# Reshaping a minibinder for a Streptomyces SH3 domain-containing protein

The target is an SH3 domain-containing protein from Streptomyces, and our binder is a 63-residue miniprotein.

Target sequence: MFLRTRAGRNTASVLTTLLLLGGMGAATAGTSHAGSQAVYCNVYGGVNGGGQGVMKGTYNLKNGPSASCPNQRSVSTNTTFYFWCGGYNDAGNLWLYGRVAGGTSASDYGWMSADNFKSWPTGWSYC

Starting binder: MKKKKIRYLLVYAEPGTSVEDAERFAQRKMGPNAKLLSVTPKPLPDGGTQYVFRFEVDEDDLQ

The site consists mostly of loop residues, including the target's Tyr40 to Gly46, Tyr126 and Cys127, together with Tyr88 and Trp111 on strands. The binder's first strand pairs backbone to backbone with the target's Asn42, Tyr44 and Cys127.

Every structure here, and every gain, loss or tie, is a computational estimate rather than a measurement. Each variant mutates the incumbent, the best binder so far, and is compared with it.

## Tyr12→Phe

Would Tyr12→Phe tighten or loosen the grip on the target? Loosen it, the prediction says. Tyr12, on the binder's first strand, rests against the target's Tyr126 and shares backbone hydrogen bonds with Cys127. Phenylalanine lacks only the hydroxyl, yet no reliable pose emerges. The hydroxyl may matter, though these contacts do not show why.

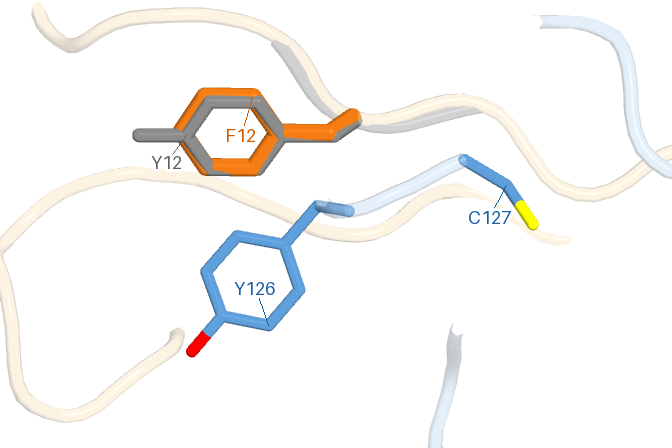
Tyr12→Phe near the target's Tyr126 and Cys127, with the old side chain gray, the new one orange and target residues blue. Here and below, any dashes link polar atoms that lie close in one sampled model; some don't hold up in repeat predictions, and the text doesn't count them.

## Tyr12→Phe and Gln50→Asp

What would you expect Tyr12→Phe with Gln50→Asp to do to binding? Probably weaken it, by the computed estimate. Gln50, on the binder's third strand, hydrogen-bonds to the backbone of the target's Tyr88. Aspartate is shorter and negatively charged, and the pair cannot be placed with confidence. Since Phe12 already hurts alone, we cannot single out Asp50.

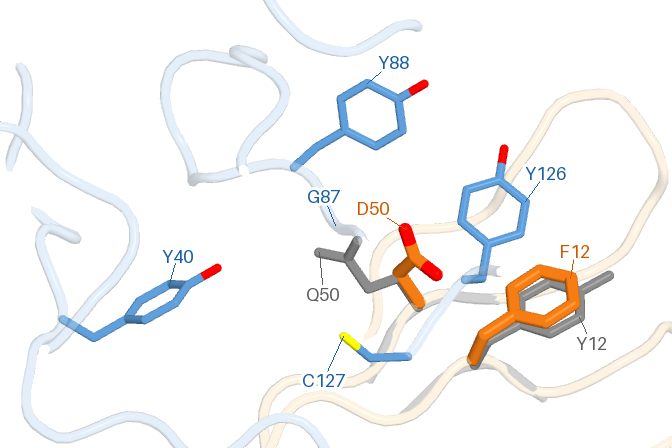
Tyr12→Phe and Gln50→Asp with the target's Tyr40, Gly87, Tyr88, Tyr126 and Cys127.

## Arg54→Lys

Could Arg54→Lys give the binder a tighter hold? Yes, a tighter hold is predicted. Neither side chain at this third-strand position keeps steady contact with the target, and both are positive. The pose shifts, but no direct contact accounts for the gain. Lys54 joins the incumbent.

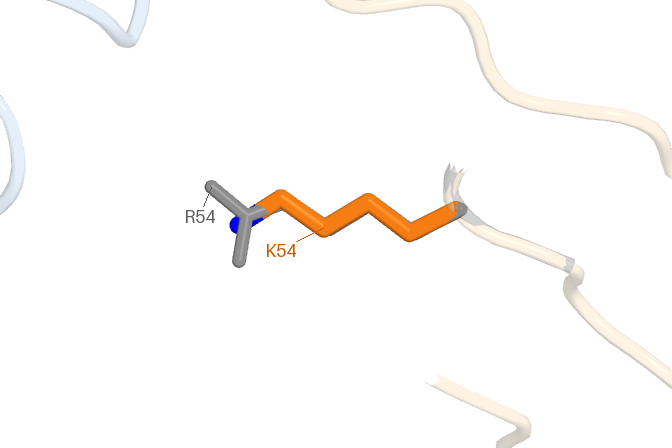
Arg54→Lys, with no target residue close enough to draw.

## Arg7→Glu and Gln50→Phe

Would Arg7→Glu with Gln50→Phe tighten or loosen the grip? Loosen it greatly, in the model. The incumbent's first-strand Arg7 lies against the target's Asn42 and Tyr44 and hydrogen-bonds to the latter. Glutamate reverses its charge, while phenylalanine cannot make Gln50's hydrogen bond to the target's Tyr88 backbone. No dependable pose remains, and either mutation could be responsible.

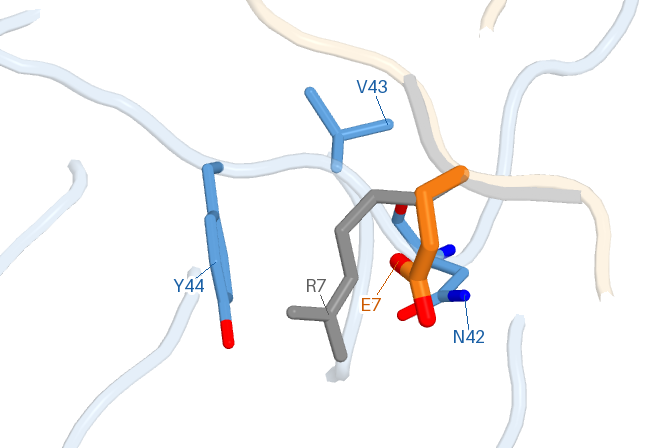
Arg7→Glu beside the target's Asn42, Val43 and Tyr44.

## Ile6→Glu

What, if anything, should Ile6→Glu do to predicted binding? Probably nothing. This first-strand residue hydrogen-bonds to the target's Asn42 through backbone, and glutamate keeps that bond as the pose shifts. The side chain seems to matter little, and the incumbent stays.

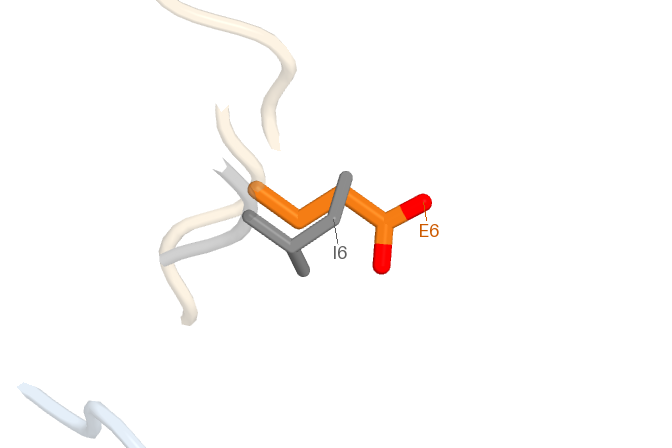
Ile6→Glu, with no target residue within drawing range.

## Pro45→Ile

Could Pro45→Ile tighten the hold? No, the computed hold stays similar. In this binder loop, neither residue touches the target consistently. The pose moves and the binder's helix residue Lys29 settles against the target's Gly46, with no net advantage, so Pro45 remains.

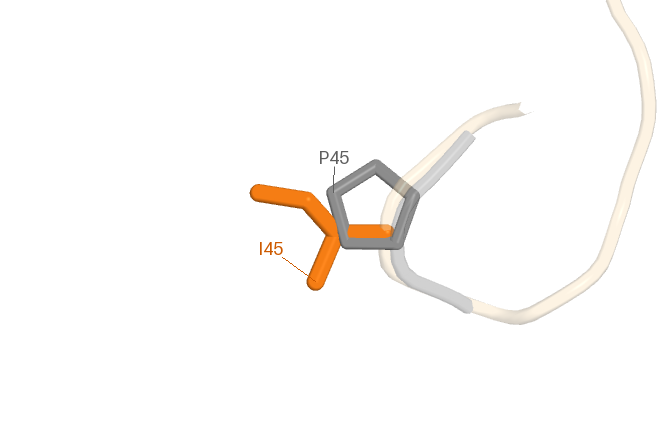
Pro45→Ile, with no target residue near enough to show.

## Leu10→Val

Would Leu10→Val tighten or loosen the grip? Loosen it sharply, according to the prediction. The binder's Leu10 pairs its first-strand backbone with the target's Tyr44 while its side chain reaches Cys127. With valine the pose becomes uncertain. One carbon smaller, it may be too short to fill that space.

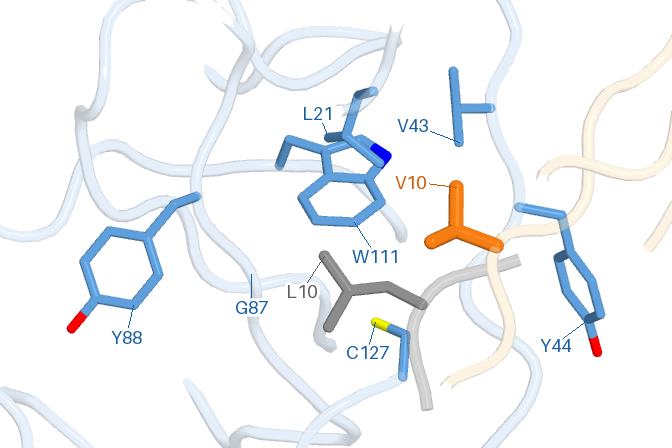
Leu10→Val among the target's Leu21, Val43, Tyr44, Gly87, Tyr88, Trp111 and Cys127.

## Tyr12→Phe with Lys54 in place

What would you expect of Tyr12→Phe on the present incumbent? Probably weaker binding, as modelled. Tyrosine still meets the target's Tyr126 and Cys127, whereas phenylalanine again yields no trustworthy pose. An aromatic ring alone appears insufficient.

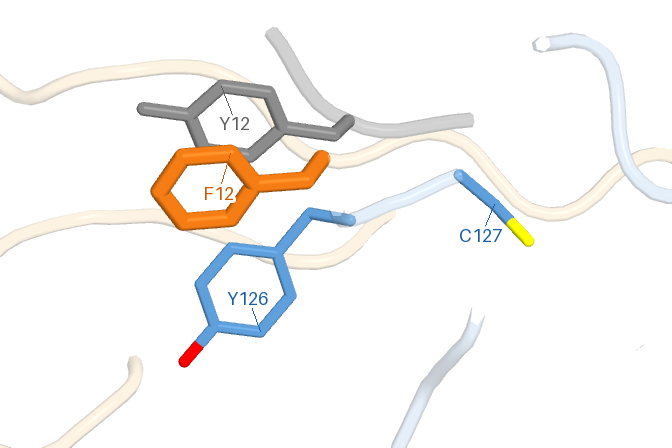
Tyr12→Phe next to the target's Tyr126 and Cys127.

## Tyr12→Arg

Could Tyr12→Arg give a tighter hold? No, a looser one is predicted. Arginine can donate hydrogen bonds and stack on rings such as the target's Tyr126, but here the binder finds no convincing position. A flexible, charged chain seems a poor substitute for tyrosine's rigid ring.

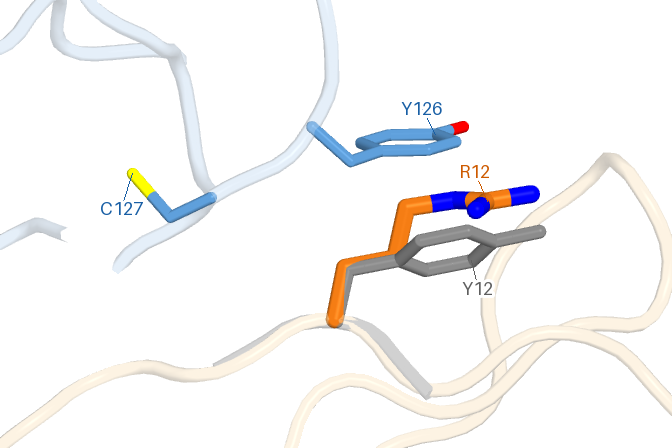
Tyr12→Arg alongside the target's Tyr126 and Cys127.

## Tyr8→Ile

Would Tyr8→Ile tighten or loosen the grip? Loosen it a great deal, by the calculation. Tyr8, in the binder's first strand, covers the target's Tyr40 and Val43 and makes backbone hydrogen bonds with Asn42 and Tyr44. Isoleucine leaves the pose unresolved, perhaps because it cannot supply a ring's broad, flat surface.

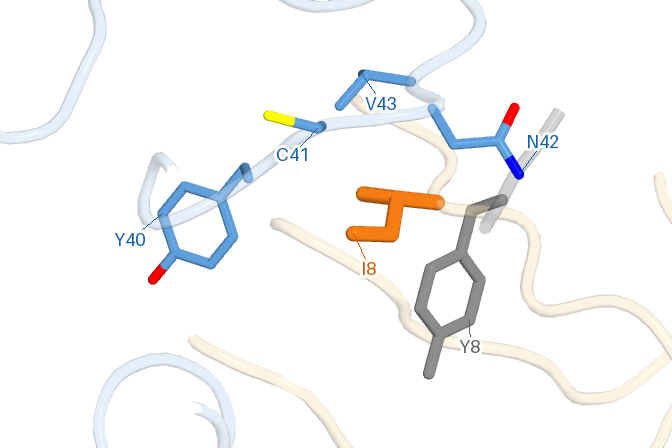
Tyr8→Ile with the target's Tyr40, Cys41, Asn42 and Val43.

## Val11→Pro

What do you expect Val11→Pro to do to binding? Probably weaken it, the model indicates. The binder's Val11 only grazes the target's Cys127, but both its neighbors pair with the target's backbone. Proline lacks an amide hydrogen and restricts the chain, so it may distort the first strand. No reliable pose is found.

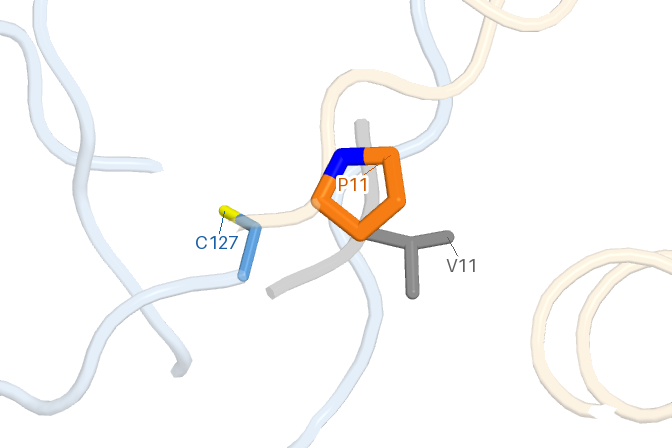
Val11→Pro near the target's Cys127.

## Lys42→Leu

Could Lys42→Leu tighten the hold? Yes, the modelled hold is tighter. On the binder's second strand, lysine and leucine alike just brush the target's Tyr88, although the pose shifts. An uncharged, hydrophobic side chain may suit that aromatic neighbor, but so faint a contact explains little. Leu42 is carried forward.

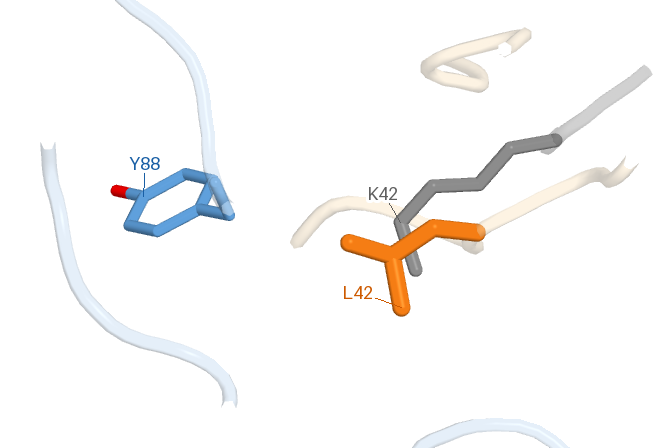
Lys42→Leu beside the target's Tyr88.

## Tyr12→Asp

Would Tyr12→Asp tighten or loosen the grip? Loosen it severely, in the prediction. Aspartate removes the ring that lies on the target's Tyr126, and the binder has no credible pose. A short, negative side chain plausibly loses packing and is costly to shield from water.

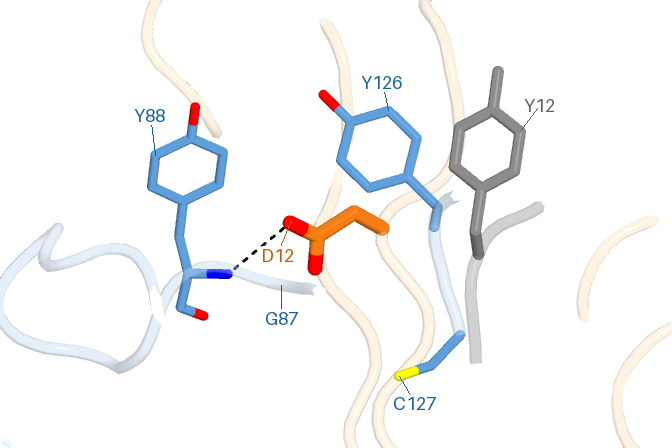
Tyr12→Asp with the target's Gly87, Tyr88, Tyr126 and Cys127.

## Tyr8→Trp and Val52→Ile

What would you expect from Tyr8→Trp with Val52→Ile? Probably weaker predicted binding. Trp8 keeps tyrosine's contacts, adding packing against the target's Asn42 and a hydrogen bond to the Cys41 backbone. Third-strand Ile52 touches the target's Tyr40, as valine does. The pose shifts, and the binder's Lys29 packs against the target's Gly46 and bonds to its backbone.

These extra contacts do not explain a loss. Two larger residues might crowd the target's Tyr40, but we cannot separate their effects.

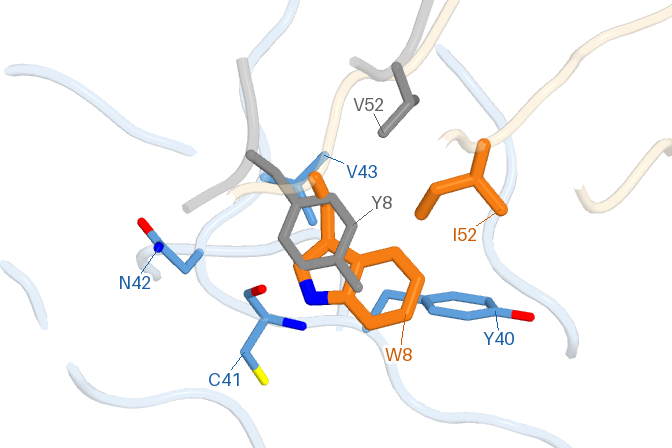
Tyr8→Trp and Val52→Ile around the target's Tyr40, Cys41, Asn42 and Val43.

## Leu42→His

Could Leu42→His give a tighter hold? No, a far looser one is computed. In a shifted pose, the binder's His42 trades leucine's light touch on the target's Tyr88 for a hydrogen bond to Tyr40. Since leucine outperforms both lysine and histidine, this position seems to prefer a nonpolar side chain, even over a new hydrogen bond.

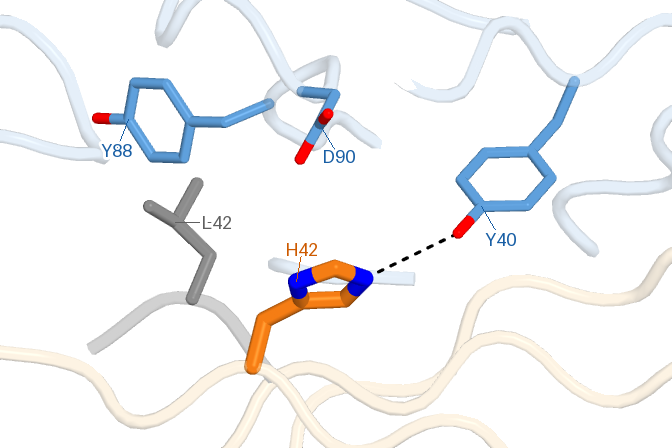
Leu42→His among the target's Tyr40, Tyr88 and Asp90.

## Tyr8→Ile with Leu42 in place

Would Tyr8→Ile tighten or loosen this incumbent's grip? Loosen it, the model says. This time there is a pose to inspect, though a shifted one. Ile8 still touches the target's Tyr40 and Val43 and pairs with Tyr44, but loses the backbone pairing with Asn42. The binder's Leu10 gains contact with the target's Trp111, apparently too little to compensate. Tyrosine may help seat the strand.

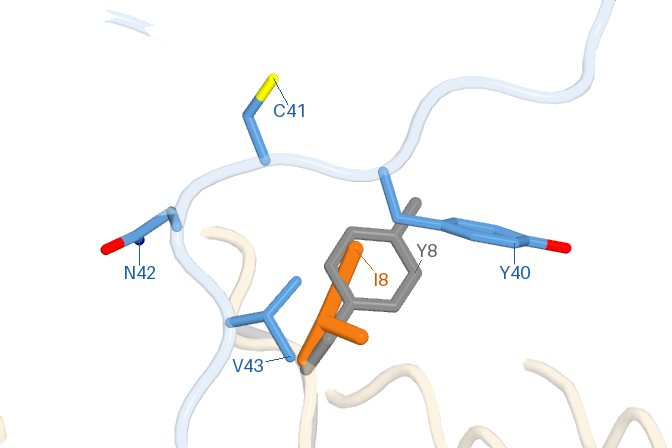
Tyr8→Ile facing the target's Tyr40, Cys41, Asn42 and Val43.

## Arg7→Val and Leu9→Met

What should Arg7→Val with Leu9→Met do to binding? Probably nothing, by this estimate. As the pose adjusts, Val7 gives up arginine's hydrogen bonds to the target's Asn42 and Tyr44 but packs against both. Met9, also on the first strand, rests on the target's Tyr44 as leucine does. Those hydrogen bonds look dispensable, at least in this combination, and the incumbent stands.

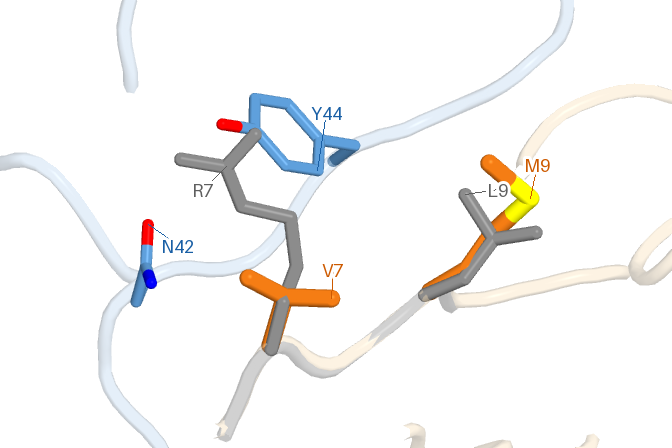
Arg7→Val and Leu9→Met with the target's Asn42 and Tyr44.

## Leu9→Tyr and Leu10→Ile

Could Leu9→Tyr with Leu10→Ile tighten the hold? Yes, a much tighter hold is predicted. Tyr9 extends leucine's contact with the target's Tyr44 to Gly45. Ile10 keeps the backbone pairing with Tyr44 and the contact with Cys127, while adding the target's Val43 and Trp111. The pose shifts, and the binder's Arg7 packs against the target's Asn42.

A flat ring can lie close over glycine, and isoleucine offers valine's strand-friendly branching with more reach. Either could explain the gain, and both enter the incumbent.

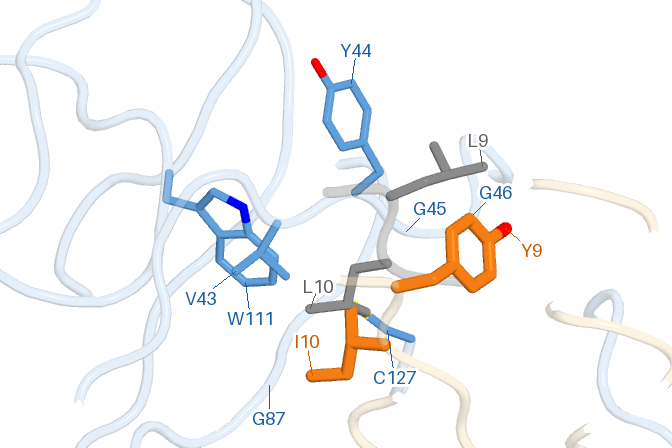
Leu9→Tyr and Leu10→Ile with the target's Val43 to Gly46, Gly87, Trp111 and Cys127.

## Ala13→Asp

Would Ala13→Asp tighten or loosen the grip? Loosen it substantially, as computed. Neither residue at this first-strand position has lasting contact with the target, so the contacts leave the loss unexplained. The pose shifts, and aspartate, which is poorly suited to strands, may unsettle the binder's neighboring Tyr12.

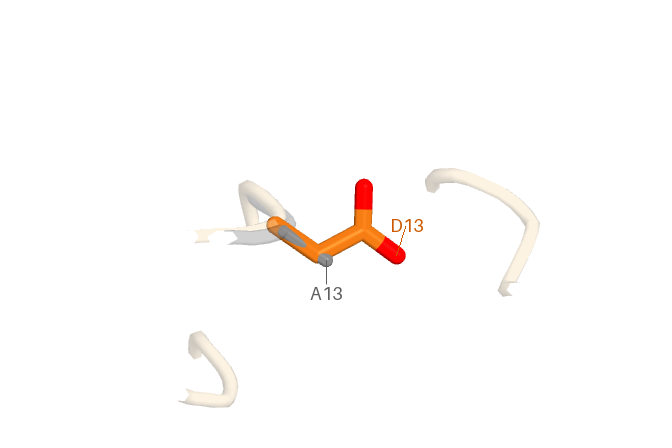
Ala13→Asp, with no target residue close enough to appear.

## What the target wants from a binder

The best design carries Leu9→Tyr, Leu10→Ile, Lys42→Leu and Arg54→Lys. It is predicted to bind far better than the starting binder, with a confidently modelled interface.

Final binder: MKKKKIRYYIVYAEPGTSVEDAERFAQRKMGPNAKLLSVTPLPLPDGGTQYVFKFEVDEDDLQ

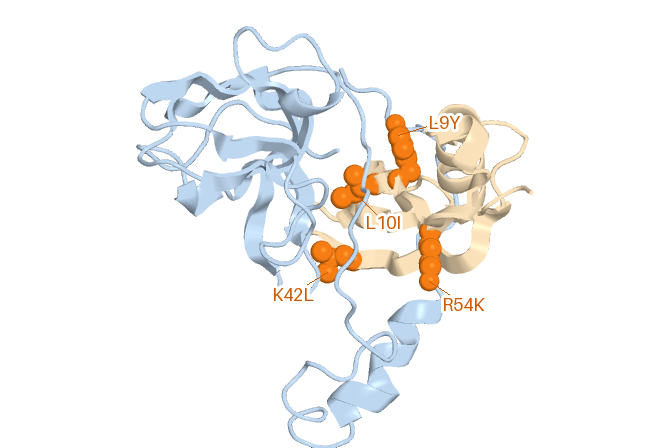
The final complex, with the target pale blue, the binder pale orange and the mutated side chains as orange spheres.

The predictions favor an intact first strand paired with the target's Asn42, Tyr44 and Cys127. Along it, they prefer tyrosine at binder position 8, over the target's Tyr40 and Val43, and at 12, against Tyr126. Between these they favor aromatic Tyr9 together with hydrophobic Ile10, which reaches the target's Val43, Trp111 and Cys127. Position 6 tolerates glutamate, and 7 accepts valine alongside Met9.

On the other strands, they favor nonpolar Leu42, which in the final model packs against the target's Tyr88, and Lys54, for reasons unclear. The binder's Leu44, Gln50 and Val52 complete the interface, though none is tested alone.

The predictions discourage isoleucine at binder position 8, valine at 10, proline at 11, every replacement tried at 12, aspartate at 13 and histidine at 42, as well as the pairs Glu7 with Phe50 and Trp8 with Ile52. Overall, they favor well-fitted aromatic and hydrophobic side chains around a paired backbone, and extra hydrogen bonds alone do not promise a gain.